Changing a minibinder against TPRXL

The binder covers a broad, largely hydrophobic surface of protein TPRXL from Microbacteriaceae, formed by helices, strands and the loops between them. The target sequence may be a single domain of the protein. All structures and binding outcomes here come from computer prediction, not from laboratory measurement.

Target: MTDAGAGRGGDPMNAPEGSTERISLRAELGAAPDPDFTLVLPPGWIRRSVDGAVEKDMLGAMRSRLMQAHRPDLYAQMDRLLRDAFTQMRRVEAVAMFVPSADASEALYLPASLTASIQRAPAGENLDAVVREAIAERGATALLEDKRFLRMETDEVQTLEGERVAVTTVMYLTPIPGSQRRRALRLVLVIMRPVDVPADDPPMVAMRTLFDLCVSTLAWLPAGDAASA

Starting binder, 76 residues in three helices with connecting loops and a tail: PSENELTPEEEEFLKKLEKKFGKSPELEELVKTVFKYPRRWNEKMQEKIEAAGKKKLSPDEIVMFVGELYPGKFVN

Computed backbone of the complex, before any changes:
Amino acid sequence: MTDAGAGRGGDPMNAPEGSTERISLRAELGAAPDPDFTLVLPPGWIRRSVDGAVEKDMLGAMRSRLMQAHRPDLYAQMDRLLRDAFTQMRRVEAVAMFVPSADASEALYLPASLTASIQRAPAGENLDAVVREAIAERGATALLEDKRFLRMETDEVQTLEGERVAVTTVMYLTPIPGSQRRRALRLVLVIMRPVDVPADDPPMVAMRTLFDLCVSTLAWLPAGDAASA
Amino acid sequence: PSENELTPEEEEFLKKLEKKFGKSPELEELVKTVFKYPRRWNEKMQEKIEAAGKKKLSPDEIVMFVGELYPGKFVN
């Protein structure tokens, strides 16, 4: 709720303008943030906002890790990769990322990240056609027995800084309450592995299973509340 | 023996899942399994990186240092 209009709303002669401004202000401000959500996360994982302060903090943490590994020679390459990751998150309008914290056990390091963004239907439409196409053409299924979610998995080889890595991507899509299926929460899990490790290697299956469970815990908060953890 | 035991933090995670999915031996075994494999994976990856030495950036180093940070869509 924004009360920036204090002291302005009472001019009857400008009723259409005042009504338009109050309506536009309330409609624009009251076109209102989607509800926030919570997830049960693996031990030591935290939610972070996608902003420049977090980007700077994660760059610093990465440089510290490289120093501890005696690889300061990699700073420039890793800096480019991390900045590119944040550029991609901004391109898809990510609203949150879920990553290990400094407190996460090294025994639970996972070469994975989970990112939340908003998928929007074209003007005047809802997402039903997108969902139908994903099921018909791209192998999308329900998430376990959780019919709230559409789940779609792809696997591909990517080149990062001249090196080939295998990447499994799992998309989880669920309608945002109150959006009349015009907007959906899109959670994207990315798991990296060396190219000589198959996608069905038991650790890779275990990681996907773990996140299927975590995503299935999703709970929406009442409008206006924020997830605290 | 200790390989199959959940840490206190992992036990807390299991309890949160049980609140959502119900308590069952199947869920407990699944959680134990999903944490067993990443522990061994992480150790194996670290050994590979140390054994390779400092010649140039390797795919194993990208996975180890960047895999937790990279978003769901890659450039290009």

Each round makes one or more changes to the parent, the best binder so far, and is judged against it.

What does L17I do in the binder's first helix? Leu17 rests against the target's Leu213. Predicted affinity decreases. Ile17 still reaches Leu213, but the binder's distant Leu69 loses its contacts. Branching nearer the backbone may suit this helix less well, though the local contacts offer no clear explanation.

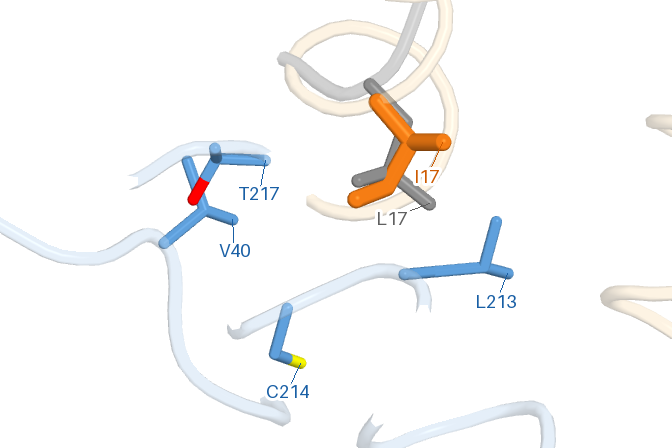
L17I near the target's Val40 and Leu213, with the old side chain gray, the new one orange and target residues blue. In every panel, a dashed line is a polar contact in that particular model; the discussion ignores those that don't recur across predictions.

How does E9Q fare? Glu9, early in the same helix, lies against the target's Pro43. Predicted affinity is about the same, and the parent stays. Gln9 keeps that contact, which suggests that it does not depend on a negative charge.

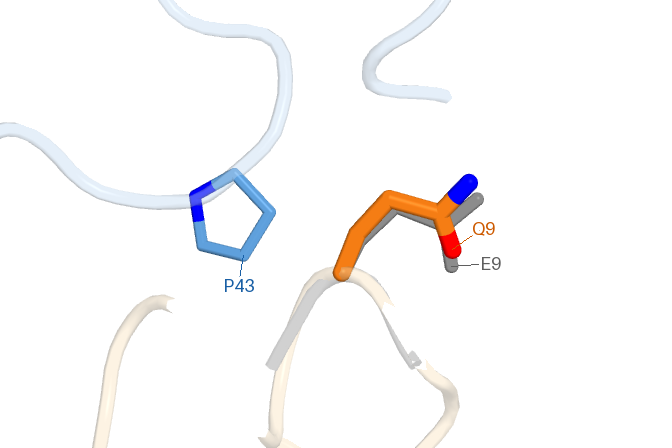
E9Q beside the target's Pro43.

What happens with K20I/F65M? Lys20, in the first helix, touches the target's Thr217 and sits near the like-charged Arg148. Phe65, in the third, nestles among the target's Arg65, Leu66, Ala69 and Met78. The pair lowers predicted affinity. Ile20 keeps Thr217 and removes the charge conflict, but Met65 retains only Leu66. Losing the broad ring may outweigh any electrostatic relief, although neither change is tested alone.

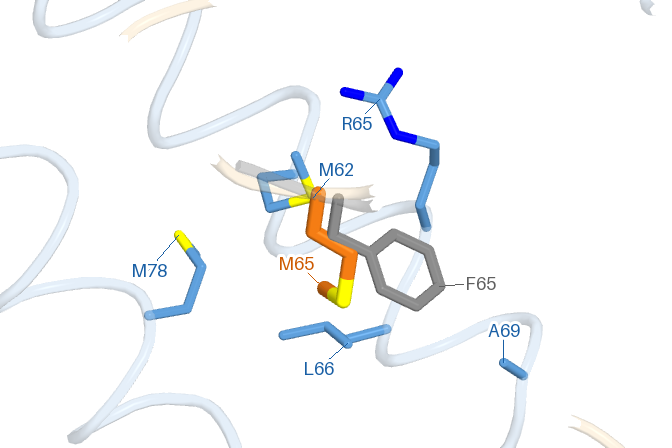
F65M among the target's Arg65, Leu66, Ala69 and Met78.

What is the effect of F13R? Phe13, in the first helix, lies between the target's loop from Val40 to Pro43 and its helical Leu210 and Cys214. Predicted affinity decreases sharply. The model can no longer place the binder reliably, probably because a charged group is costly to bury in this nonpolar pocket.

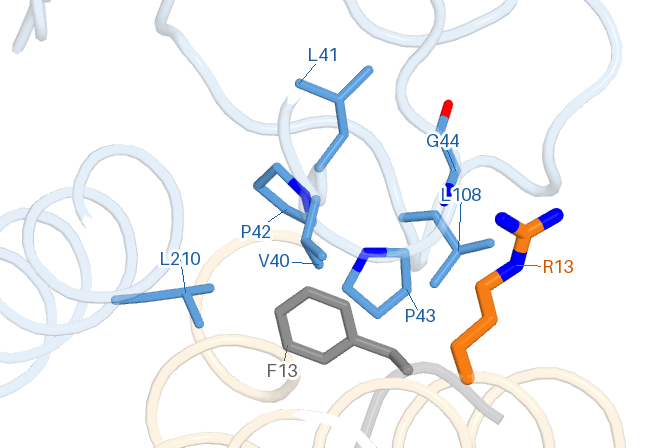
F13R with the target's Val40 to Gly44 and Leu210.

And L69M, at the end of the third helix? Leu69 contacts the target's Met58 and Leu82. Predicted affinity increases, and this design becomes the parent. Met69 keeps both partners and adds Met62. Its longer, flexible side chain seems to fit better between these hydrophobic residues of the target's helices.

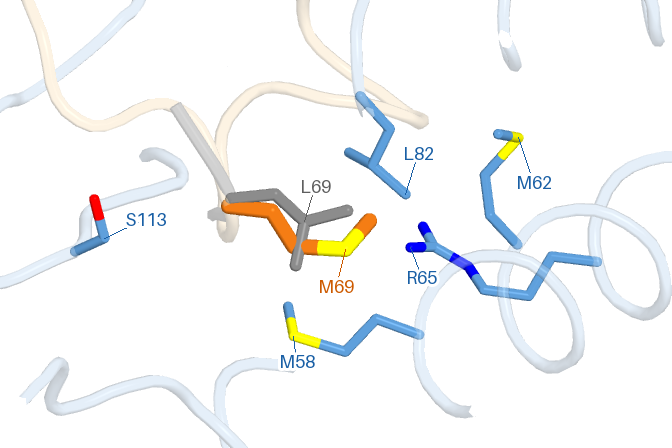
L69M with the target's Met58, Met62 and Leu82.

What comes of E9K/F13V? Glu9 touches the target's Pro43, while Phe13 occupies the pocket between that loop and Leu210. The result is a decrease in predicted affinity. Lys9 only grazes the loop, and Val13 holds on to Pro43 alone. Valine is probably too small for the pocket, but the charge reversal may also contribute.

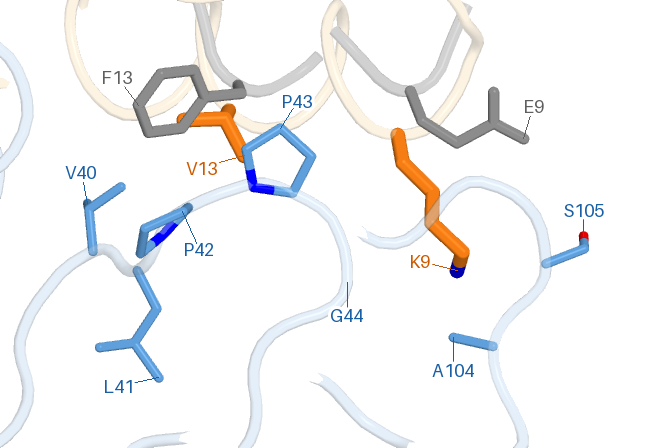
F13V and E9K beside the target's Val40 to Gly44.

How does the binder respond to F21W/L27S? Phe21, in the first helix, covers the target's Leu213, Ser216 and Thr217, and Leu27, in the second, just brushes Leu213. Predicted affinity goes down. Trp21 trades Thr217 for Leu144 and hydrogen bonds to the Leu213 backbone, while Ser27 has no lasting target contact. The larger ring may fit awkwardly, or serine may weaken the packing between the binder's own helices.

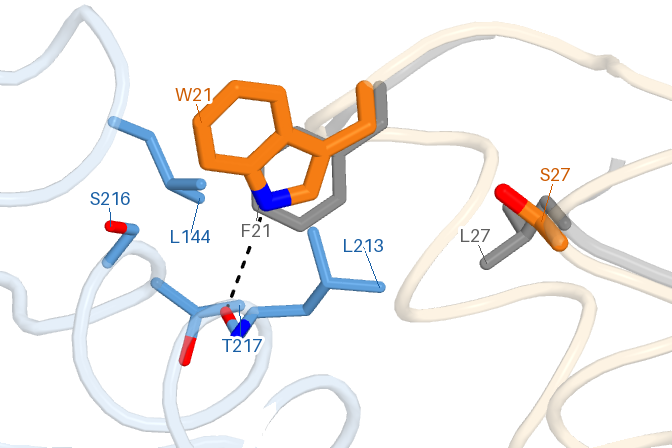
F21W and L27S near the target's Leu144, Leu213, Ser216 and Thr217.

What does K54L do in the loop before the third helix? The backbone of Lys54 hydrogen bonds to the target's Arg71. Predicted affinity decreases. The binder shifts, leaving Leu54 only faintly in touch with the target's Val165, Arg193 and Pro194, and the binder's Lys55 also loses a backbone bond to Arg71. Leucine may favor a loop arrangement that gives up these polar links for little hydrophobic packing.

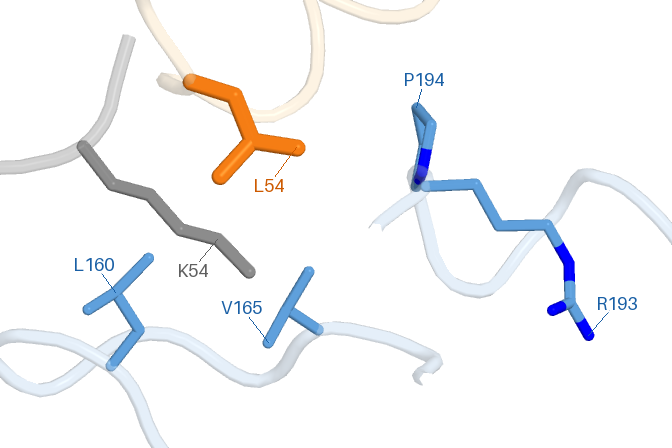
K54L near the target's Val165, Arg193 and Pro194, with the old binder laid onto the new pose.

Where does R39I/P71N lead? Arg39, in the second helix, skims the target's Glu106, and Pro71, in the tail, sits against its Ala85 and Met89. Predicted affinity falls. In a shifted pose, Ile39 meets the target's Leu110 and Pro203, and Asn71 hydrogen bonds to its Thr115. The salt bridge from the binder's Glu61 to the target's Arg71 breaks. Proline may help shape the tail, but either change could cause the shift.

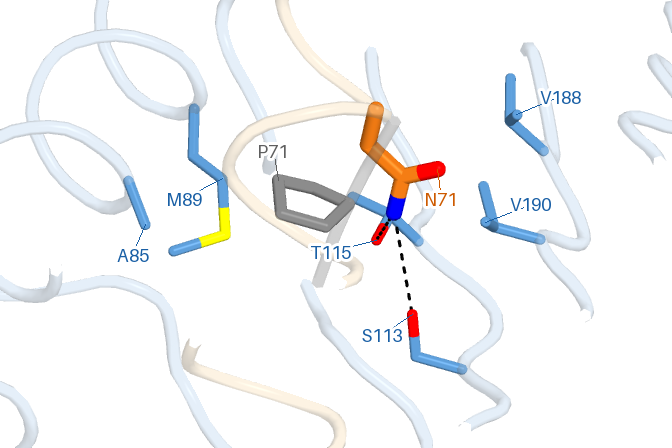
P71N with the target's Ala85, Met89 and Thr115.

What about K56V/F74V? Lys56, in the loop, lightly touches the target's Arg71 and Leu74. Phe74, in the tail, now lies on the target's Val92, Thr115 and Val188. Together the changes decrease predicted affinity. The binder shifts, with Val56 reaching the target's Ala69 and Val74 making only slight contact with its Arg186. Uncovering the patch under the ring is a plausible cost, though the loop also loses contacts.

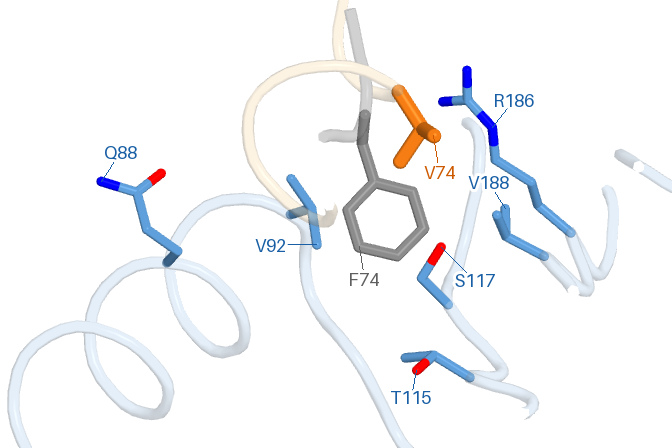
F74V near the target's Val92, Thr115, Arg186 and Val188.

How does Y70I perform? Tyr70, at the start of the tail, touches the target's Leu160 and Met192 and hydrogen bonds to Gln158 and, through the backbone, Ser113. Predicted affinity is lower. Ile70 turns to the target's helical Leu81, Leu82 and Ala85, and the binder's Val63 loses hold of the target's Val165 and Met192. In this parent, the new packing apparently does not repay what is lost along the strands.

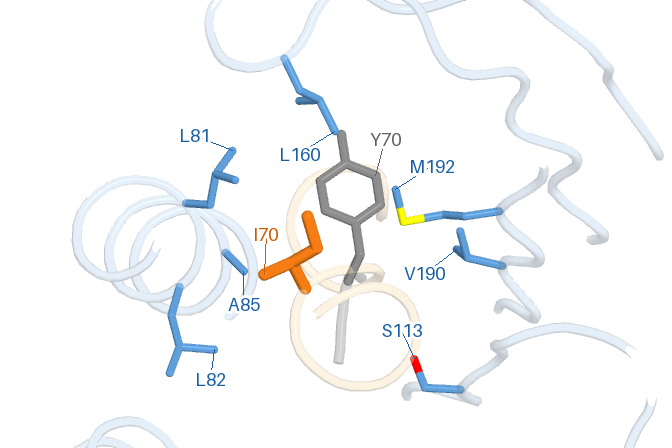
Y70I among the target's Leu81, Leu82, Ala85, Ser113, Leu160 and Met192.

What does R39L bring? Arg39 has only a glancing contact with the target's Glu106. Predicted affinity hardly moves, and the parent is kept. Leu39 is just as peripheral, so arginine seems dispensable here. That casts some suspicion on P71N in the earlier pair, although isoleucine need not behave like leucine.

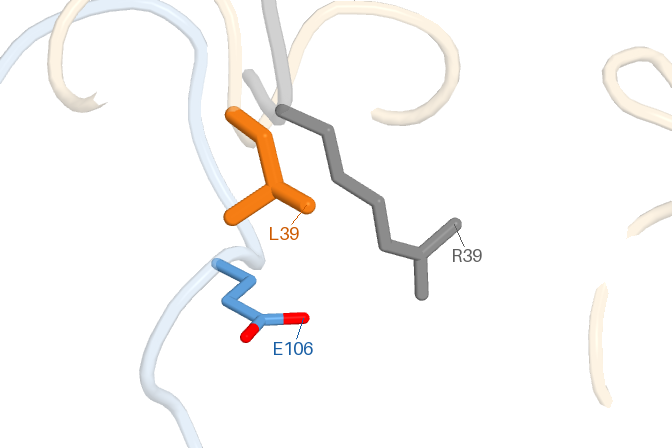
R39L beside the target's Glu106.

What follows from P38L/V75I? Pro38, in the second helix, scarcely reaches the target's Tyr109, and Val75, in the tail, has no persistent contact. Predicted affinity rises, and both changes join Met69 in the new parent. Leu38 settles against the target's Leu110, Ala206 and Met207, while Ile75 covers its Val92, Thr115 and Val188. Both add hydrophobic contact, and removing proline may also steady the helix. Their separate shares are unknown.

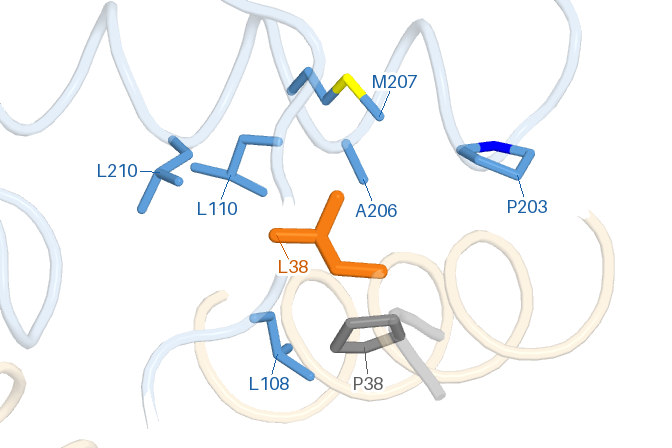
P38L with the target's Leu110, Ala206 and Met207, the old binder laid onto the new pose.

How does S58A/Y70I fare in this parent? Ser58, just before the third helix, grazes the target's Glu163. Tyr70 now hydrogen bonds to the target's Asp84 and Ser113 and touches its Ala85, Leu160 and Met192. Predicted affinity increases, so both changes are carried forward. Ala58 makes no stable contact. Ile70 lies against the target's Met78, Leu81 and Leu82, and the binder's Val66 takes over Leu160 and Met192. That compensation may explain why Y70I is now accommodated, but Ala58, Leu38 and Ile75 all differ from the earlier attempt, so isoleucine cannot be credited alone.

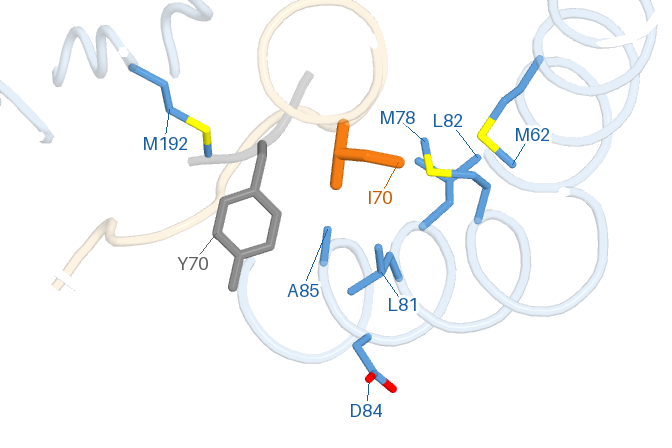
Y70I among the target's Met78, Leu81, Leu82, Asp84 and Met192.

What is the result of K44F/E68S? Lys44, in the second helix, has no regular target partner. Glu68, in the third, forms a salt bridge with the target's Arg65 and touches its Tyr109 and Leu110. Predicted affinity drops. Phe44 finds the target's Val197, while Ser68 keeps only Tyr109. The lost salt bridge or a largely exposed aromatic ring could be responsible.

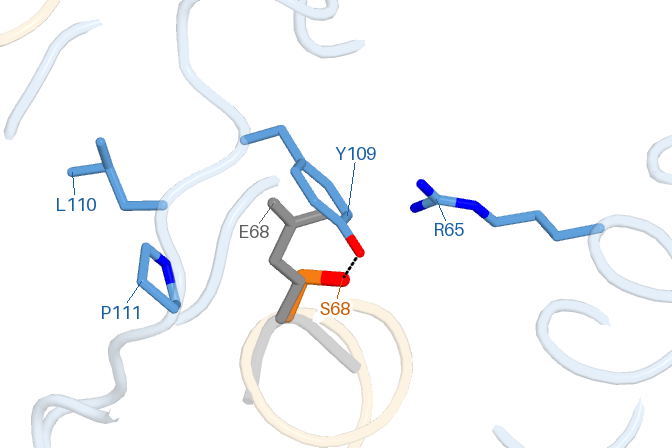
E68S near the target's Arg65, Tyr109 and Leu110.

And what of K19E/E68S? Lys19, in the first helix, makes no consistent target contact, and Glu68 pairs with the target's Arg65. Predicted affinity is essentially unchanged, and the parent stays. Glu19 remains clear of the target, and Ser68 again touches only Tyr109. The salt bridge therefore looks expendable, pointing to K44F as the likelier cost in the previous round, unless K19E offsets a loss here.

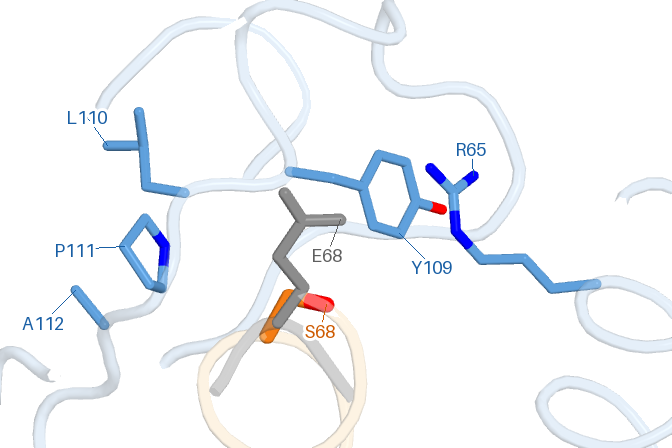
E68S with the target's Arg65, Tyr109, Leu110 and Pro111.

The best design overall carries P38L/S58A/L69M/Y70I/V75I. Its predicted affinity is far higher than that of the starting binder, and its interface is modelled with confidence.

Final binder: PSENELTPEEEEFLKKLEKKFGKSPELEELVKTVFKYLRRWNEKMQEKIEAAGKKKLAPDEIVMFVGEMIPGKFIN

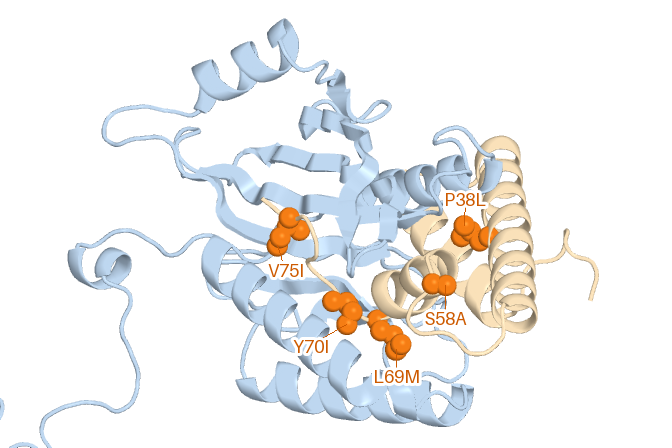
The final complex, with the target pale blue, the binder pale orange and the side chains that differ from the start as orange spheres.

So what does this target want from a binder? The predictions favor well-fitted hydrophobic side chains across the whole surface. In the binder's first helix, that means a large nonpolar ring at position 13 for the pocket by the target's Pro43 and Leu210, with Leu17 and Phe21 along the adjoining target helix. In the second, Val34, Leu38 and Trp41 cover the area around the target's Ala206 and Met207, though positions 34 and 41 are untested. In the third helix and tail, the predictions favor an aromatic Phe65, a flexible Met69 by the target's Met62, and Pro71, Phe74 and Ile75 to cover the target's helices and strands. Ile70 is favored only in combination with Ala58, Leu38 and Ile75, and several of these other preferences also rest on paired changes.

The predictions argue against burying a charge at position 13, shrinking the interface rings, and disturbing the loop that bonds to the target's Arg71. Charges at binder positions 9, 19, 39 and 68 seem to matter less, and a new hydrogen bond or hydrophobic contact does not by itself ensure higher predicted affinity.